# Fitting a nanobody to a bacterial peroxiredoxin

Our story began at a proline, a small, rigid ring in a surface loop of a bacterial peroxiredoxin, with tyrosines and a histidine nearby. Enzymes of this family reduce peroxides. Every structure and outcome here was computed, and none was measured at the bench.

The target had this sequence: MSELKVHDRAPDFELIGHDGETYRLADYRGQPVVIMFYPMDFSAVCSEEHACMLDAMSQFNRLEAQVFGISVDHKAAHAAFVKQKGLTYPLLADFHPKGAVGRLYGVYLEDKGFHARWTFVIDPEGRVSYIQKNQISEVPEIDDLVEAVKESL

Our binder, a nanobody, started as: QVQLVESGGGVVQTGDSLMLSCTVSGHTKNIVRVGWFRQTPRKQREFVAAINVYSGSTIYGNSVKGRFTVSRDNAKNMVYLRMNSLKPEDTAVYFCAVAEMLNPFADLERRYDYWGQGTQVTVSS

Backbone model:
Amino acid sequence: MSELKVHDRAPDFELIGHDGETYRLADYRGQPVVIMFYPMDFSAVCSEEHACMLDAMSQFNRLEAQVFGISVDHKAAHAAFVKQKGLTYPLLADFHPKGAVGRLYGVYLEDKGFHARWTFVIDPEGRVSYIQKNQISEVPEIDDLVEAVKESL
Amino acid sequence: QVQLVESGGGVVQTGDSLMLSCTVSGHTKNIVRVGWFRQTPRKQREFVAAINVYSGSTIYGNSVKGRFTVSRDNAKNMVYLRMNSLKPEDTAVYFCAVAEMLNPFADLERRYDYWGQGTQVTVSS
Repeated sequence: MSELKVHDRAPDFELIGHDGETYRLADYRGQPVVIMFYPMDFSAVCSEEHACMLDAMSQFNRLEAQVFGISVDHKAAHAAFVKQKGLTYPLLADFHPKGAVGRLYGVYLEDKGFHARWTFVIDPEGRVSYIQKNQISEVPEIDDLVEAVKESL
Repeated sequence: QVQLVESGGGVVQTGDSLMLSCTVSGHTKNIVRVGWFRQTPRKQREFVAAINVYSGSTIYGNSVKGRFTVSRDNAKNMVYLRMNSLKPEDTAVYFCAVAEMLNPFADLERRYDYWGQGTQVTVSS
């Protein structure tokens, strides 16, 4: 469906994480949320993206900001990826129906079968406050995400 | 792996104060939250307090709010629970626990990844 914009209500979702727990966006009202959509686990660009995010996690934790990574990978692939990279935030499986949450956010690429590399900052009231749209080959600018989280408070 | 050791427990009288320490060792750089729980033999573990070690933000269980204070010393990898105005109902084994991921459910035991062995606090009437 149509393009999600700043100030829109972020579409709610319920996804299984790499750890087997259920994650619901609605449970995070009262704190900012960073949702990092990405194509798939283990690719070179995705590996660099997650390493950069991991390095910034102390800043997000200080801001009480919840970070999620979302791709179409099954939770088992996410679990292996989390372990390999030592990630300290949940990876959520948009696996079945494939890309259903990505479609709600306008990031699922029908002709490729995976998500674009877009990151959303959701304010404590559950509205989109910032969108960073990266090319598939482009690692996100994490400092801009940290500033966007500060501005959403 | 992360190891937790509680200390500072003992026997005190109603109205006394006591401070518990939680020493955290091992792979500590991923720790986001330290929580305190307590248990009597007949009950499930009860949430007492928690602190985000990055922000300093604290959360308290209703039965201890206003009487207990949680604090941190990140340089020493220690977290403290200061317990004031102790009551016989506070008698329990006190456990510290750590979470390596931020979450809104500070009072849910399953959100904590590592647990200490516990220290006994006994409050005499």

Residues were numbered sequentially along each chain, without an antibody scheme. Of the binder's three recognition loops, CDR3 lay across that target proline, Pro90, while CDR2 faced target Asn61, Arg62 and Glu64, and CDR1 reached target Asn61 and Thr88. A script chose the swaps, always applying them to the best binder so far, the parent sequence.

## Around target Asn61 and Glu64

The first design was Asn30His + Ser55Pro + Leu102Asp + Pro104Leu. On the target, the asparagine had touched Thr88, the serine Arg62 and Glu64, the leucine Glu64 and Ala65, and the proline Tyr28. Computed binding went down sharply, and no reliable pose emerged. Losing the serine's hydrogen bond and bringing an acid near Glu64 were both plausible causes.

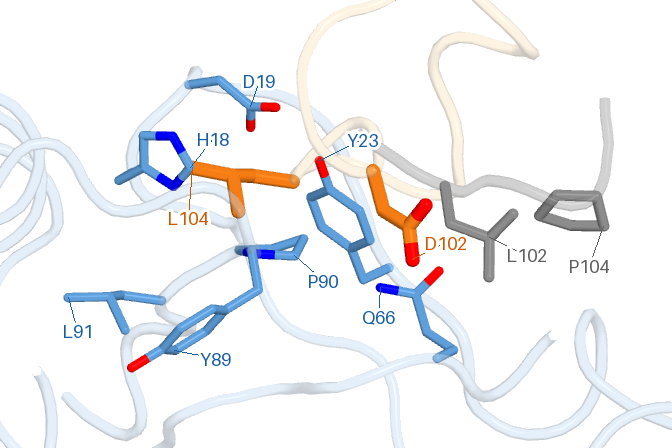
Leu102Asp + Pro104Leu overlaid on the parent pose, with old side chains gray, new ones orange, and target residues including Tyr23, Gln66 and Pro90 blue. These views use one predicted model apiece and draw its polar contacts as dashes; a bond that most other predictions lack is treated as absent in the text.

Next came Val32Thr alone, at a CDR1 valine that rested against target Asn61. It was predicted to weaken binding greatly, leaving the nanobody's placement uncertain. Threonine has nearly valine's shape, with a hydroxyl replacing a methyl, so nonpolar character probably mattered here, for either the contact or the loop's structure.

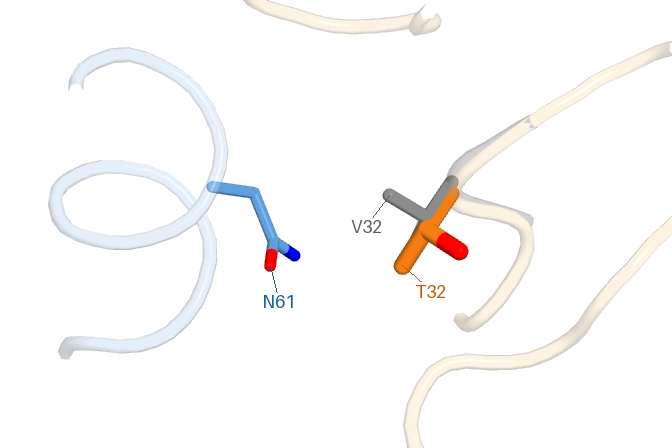
Val32Thr beside target Asn61, overlaid on the parent pose.

Ser55Ile + Ser57Asp changed CDR2, where Ser55 had hydrogen-bonded to target Glu64 and Ser57 had grazed it. This design came out far behind in the prediction, with no trustworthy contacts to inspect. Isoleucine's side chain could offer no hydrogen bond, and the aspartate may have repelled the glutamate.

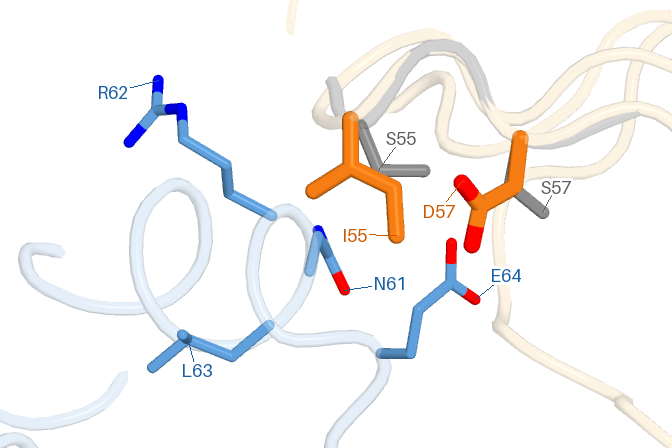
Ser55Ile + Ser57Asp on the parent pose, near target Arg62 and Glu64.

## CDR3 and its neighboring loops

In Val32His + Glu100Leu + Phe105His + Arg111Tyr, the outgoing valine and phenylalanine had leaned on target Asn61 and Asp27. The glutamate had skimmed target Thr88, and the arginine the strand from Glu21 to Tyr23. Computed binding fell steeply. The pose was unresolved, and although losing binder Val32 was an obvious suspect, the other swaps could have contributed.

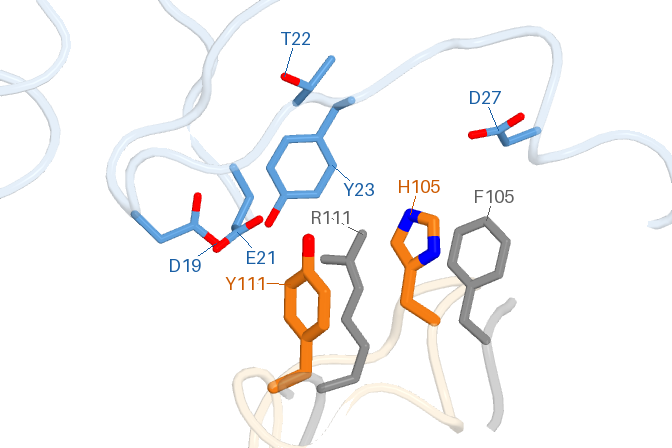
Arg111Tyr + Phe105His with target Glu21, Tyr23 and Asp27.

Then came Ser57Ala + Met101Phe + Leu102Arg + Asn103Asp. The methionine had nestled among target His18, Thr88, Tyr89 and Pro90, and the leucine against Glu64 and Ala65; the serine and asparagine had only brushed Glu64 and Gln66. The prediction put this design well behind, without a settled pose. A rigid ring followed by two new charges may have been too much for this stretch of CDR3.

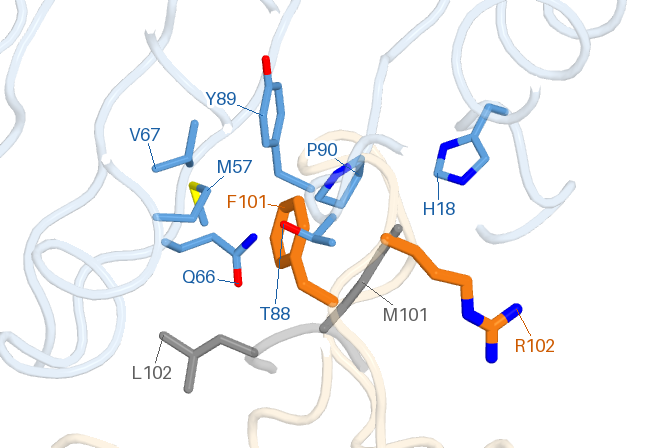
Met101Phe + Leu102Arg on the parent pose, among target His18, Gln66 and Pro90.

Val32Ala + Arg110Asn shortened the valine beside target Asn61 and replaced an arginine that formed a salt bridge with target Glu21. Together they were predicted to weaken binding severely. No dependable complex formed in the computation; reduced packing and lost charge pairing were both reasonable explanations.

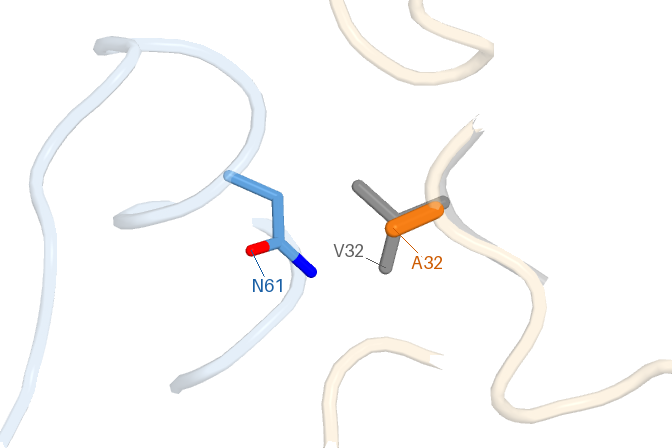
Val32Ala next to target Asn61, placed on the parent pose.

Ser55Arg + Leu102Met altered two neighbors of target Glu64, the hydrogen-bonding serine and the nonpolar leucine. Computed binding dropped a long way, and the arrangement became unclear. Arginine might have seemed a natural partner for glutamate, but target Arg62 also lay close by and may have disfavored a bulky positive group.

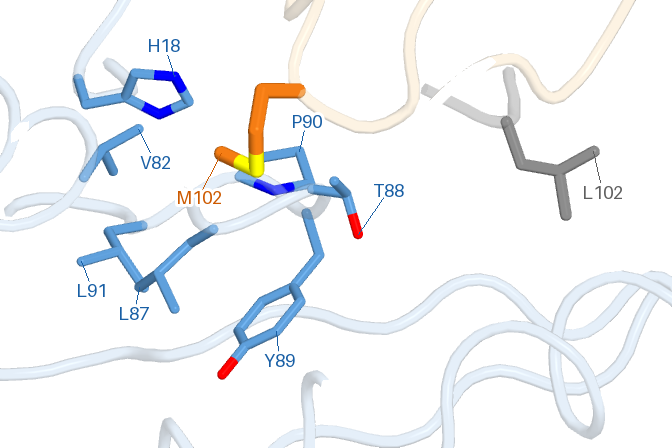
Leu102Met on the parent pose, with target His18, Thr88 and Pro90.

The next design was Asn52His + Glu100Thr + Leu102Gln + Arg111Trp. The asparagine had hydrogen-bonded to target Glu64 and the Asn61 backbone. The leucine had met Glu64 and Ala65, while the glutamate and arginine had hovered near Thr88 and the Glu21 strand. It came out behind in the prediction.

Binder Gln102 made hydrogen bonds to target Asn61, Gln66 and nearby backbone, and binder Trp111 lay against target Glu21 and Tyr23. However, binder His52 lacked the asparagine's hydrogen bonds, and packing against target Arg62, Pro90 and Asp27 was lost elsewhere. The new contacts apparently did not repay those losses.

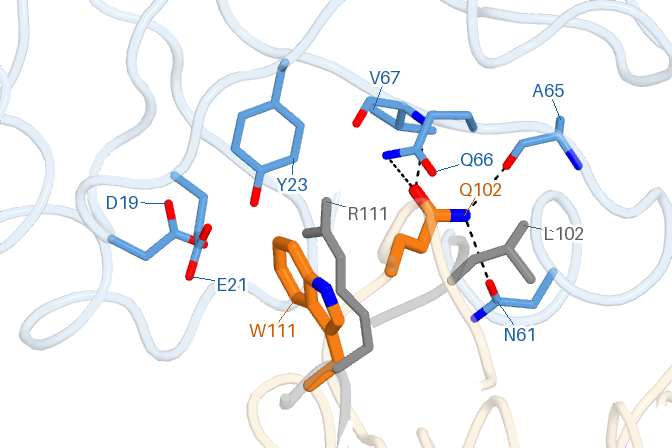
Leu102Gln + Arg111Trp with target Glu21, Tyr23, Asn61 and Gln66.

## The target's helix and flanking strands

Val32Trp + Asn52Asp + Tyr54Pro + Arg110Tyr replaced binder residues gathered around target Asn61, including a tyrosine that also covered Ser58 and Arg62 on the same helix, along with the arginine paired with Glu21. Computed binding went down heavily, and no clear pose remained. Proline could hardly replace the tyrosine's broad surface, and aspartate may have repelled target Glu64, but no single cause could be separated out.

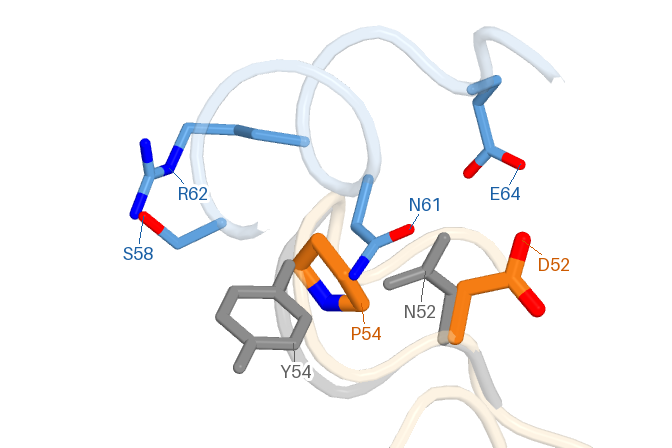
Tyr54Pro + Asn52Asp on the parent pose, facing target Ser58, Asn61, Arg62 and Glu64.

Leu102Ser + Asn103His exchanged the leucine against target Glu64 and Ala65 and the asparagine at the edge of target Gln66. This pair landed far behind in the prediction. The serine hydrogen-bonded to Gln66, and the histidine both touched and hydrogen-bonded to target Tyr23. Added polar contacts seemed a poor substitute for leucine's shape and nonpolar bulk, though histidine may have carried its own cost.

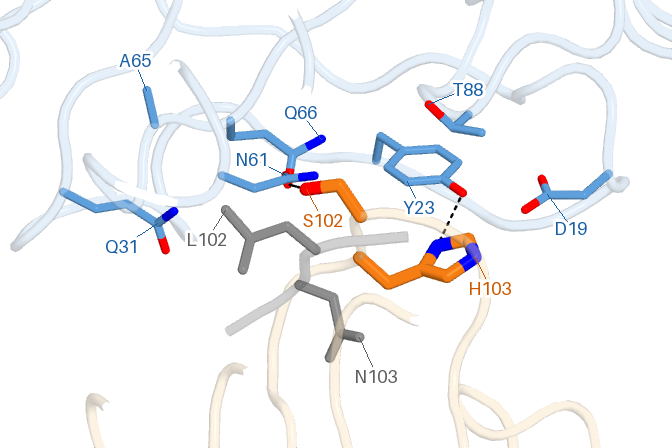
Leu102Ser + Asn103His near target Tyr23, Ala65 and Gln66.

In Val32Asn + Asn52Tyr + Tyr54Thr + Glu100Tyr, the first three positions had all engaged target Asn61, and the fourth had just reached Thr88. The swaps were predicted to weaken binding drastically, with no credible placement. Rebuilding so much of the surface facing the helix probably spoiled its fit. The starting nanobody was still the parent sequence.

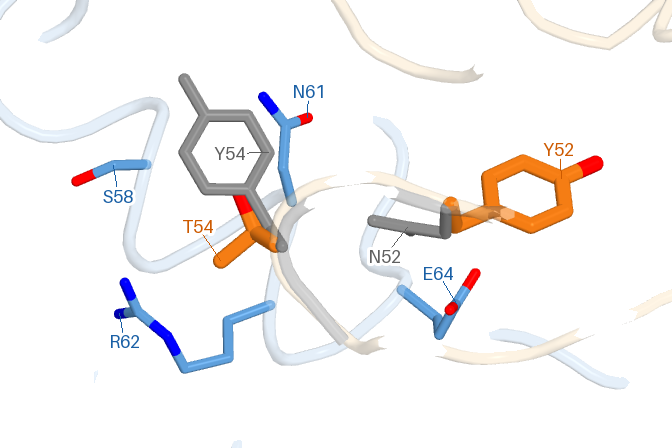
Tyr54Thr + Asn52Tyr on the parent pose, beside target Asn61, Arg62 and Glu64.

## From target Tyr28 to the Pro90 loop

Ile31Val + Ala99Ser + Glu100Gln + Pro104Lys followed. The first two positions had no lasting target contact, the glutamate had grazed target Thr88, and the proline had sat against Tyr28. Computed binding went up, and this became the parent sequence.

The lysine kept the Tyr28 contact, the glutamine stayed marginal, and binder Asn30 loosened from target Thr88. These contacts did not explain the gain. Altered loop flexibility or less negative charge near an acidic surface might have helped.

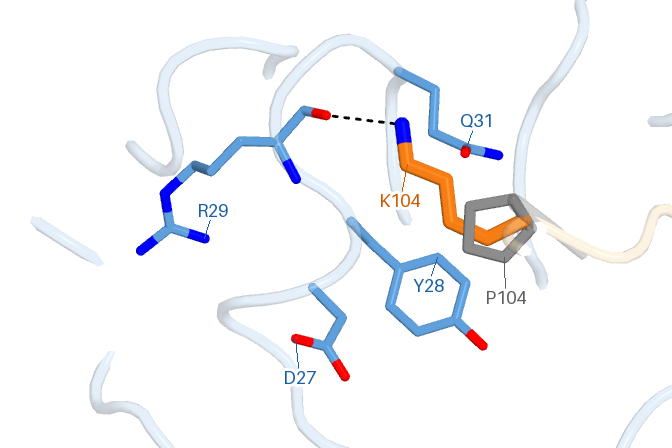
Pro104Lys with target Asp27, Tyr28, Arg29 and Gln31.

Asn30Tyr + Gln100Ser changed two residues that now only brushed target Thr88. The design came out ahead in the prediction, and both swaps were carried forward. The serine remained peripheral, while the tyrosine settled against target Gly86 and Thr88. Glycine leaves backbone exposed for a flat ring to cover, a plausible benefit, although the tyrosine was never tested alone.

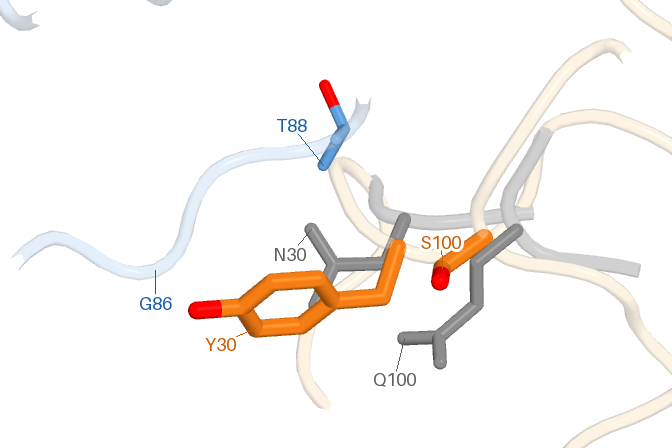
Asn30Tyr + Gln100Ser beside target Gly86 and Thr88.

Asn103Val replaced the asparagine that had lightly touched target Gln66. This lone swap was predicted to strengthen binding and joined the parent sequence. Valine fitted against target Tyr23 and Pro90, whose rings likely suited a compact nonpolar group. Its neighbors gained hydrogen bonds too: binder Leu102 a backbone bond with target Gln66, and binder Lys104 a backbone bond with target Tyr28 and a bond to Gln31. The branched side chain may have steadied the whole loop.

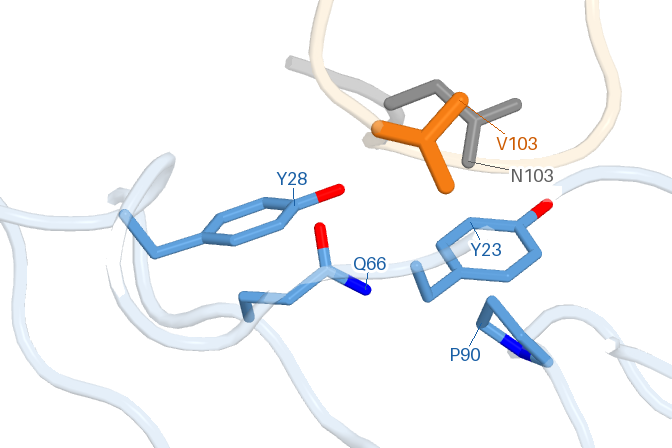
Asn103Val among target Tyr23, Tyr28, Gln66 and Pro90.

## Around target Gly86 and His18

Next was Tyr30Gln + Ser55Gln + Met101Phe + Phe105His. On the target, the old residues had met Gly86 and Thr88, Arg62 and Glu64, the patch around Pro90, and Asp27, respectively. Computed binding went down.

Binder Phe101 kept the methionine's partners, Gln30 bonded to the target's Gly86 backbone, and binder Ser57 took up a hydrogen bond to target Glu64 as position 55 lost its own. But binder His105 had no stable partner, and Leu102 lost its hold on target Glu64 and Gln66. A poorer seating of CDR3 may have been responsible.

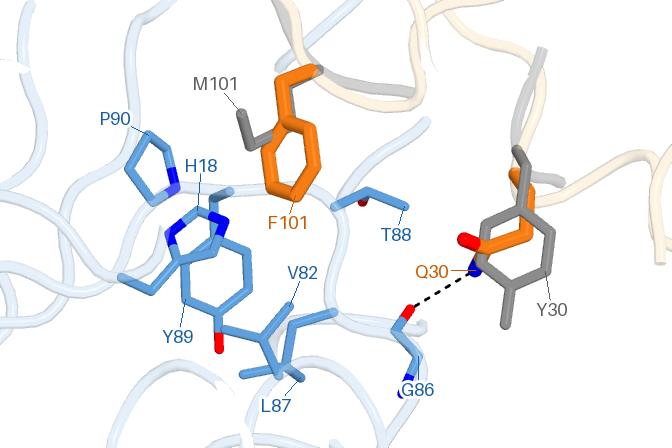
Met101Phe + Tyr30Gln with target His18, Gly86, Thr88 and Pro90.

In Lys29Tyr + Ser55Asp + Ser57Glu + Arg111Asn, the lysine had skimmed target Leu54, Gly86 and Thr88, both serines had bordered Glu64, and the arginine by now formed a salt bridge with Glu21. The prediction left this design far behind, with no convincing pose. Placing two acids beside target Glu64 while removing a salt bridge probably made the electrostatics unfavorable.

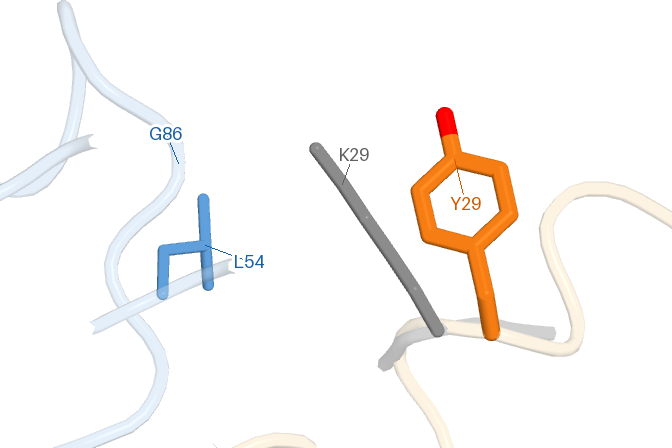
Lys29Tyr on the parent pose, near target Leu54 and Gly86.

Met101Asn changed only the methionine lying among target His18, Thr88, Tyr89 and Pro90. It was predicted to weaken binding. The asparagine scarcely reached Thr88, binder Leu102 traded target Glu64 and Gln66 for Asn61, and binder Lys104 lost its bond to target Gln31. The longer, nonpolar methionine had apparently both filled this patch and positioned its neighbors.

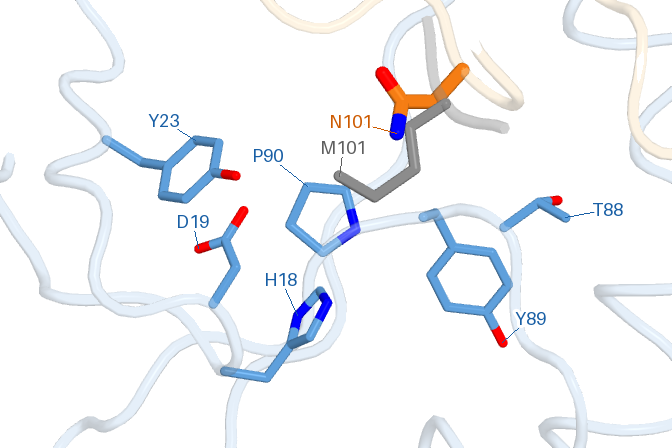
Met101Asn with target His18, Thr88, Tyr89 and Pro90.

## The whole interface

The best design overall carried Asn30Tyr + Ile31Val + Ala99Ser + Glu100Ser + Asn103Val + Pro104Lys. It came out far ahead of the start in the prediction, with a confidently modelled interface.

Its sequence was: QVQLVESGGGVVQTGDSLMLSCTVSGHTKYVVRVGWFRQTPRKQREFVAAINVYSGSTIYGNSVKGRFTVSRDNAKNMVYLRMNSLKPEDTAVYFCAVSSMLVKFADLERRYDYWGQGTQVTVSS

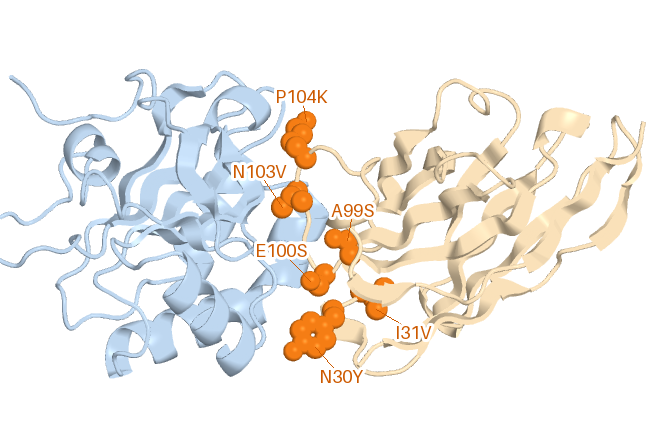
The final complex, with the target pale blue, the binder pale orange, and side chains that differ from the start as orange spheres.

So what did this target want? The predictions favored a nonpolar center in CDR3: flexible Met101 against target His18 and the Pro90 loop, Leu102 beside target Glu64, and compact Val103 against target Tyr23 and Pro90. Around that center, the favored binder placed Lys104 and Phe105 near target Asp27, positive Arg110 and Arg111 at target Glu21, and aromatic Tyr30 over target Gly86 and Thr88. Along the target's helix, it kept nonpolar Val32 and broad Tyr54, with the small hydrogen-bonding Asn52 and Ser55 facing target Glu64.

The predictions disfavored polar replacements for binder Val32 and Met101, each tested alone. Less directly, the combined swaps argued against acids near target Glu64, bulk at binder position 55, replacing binder Leu102, and giving up established packing or salt bridges for extra hydrogen bonds.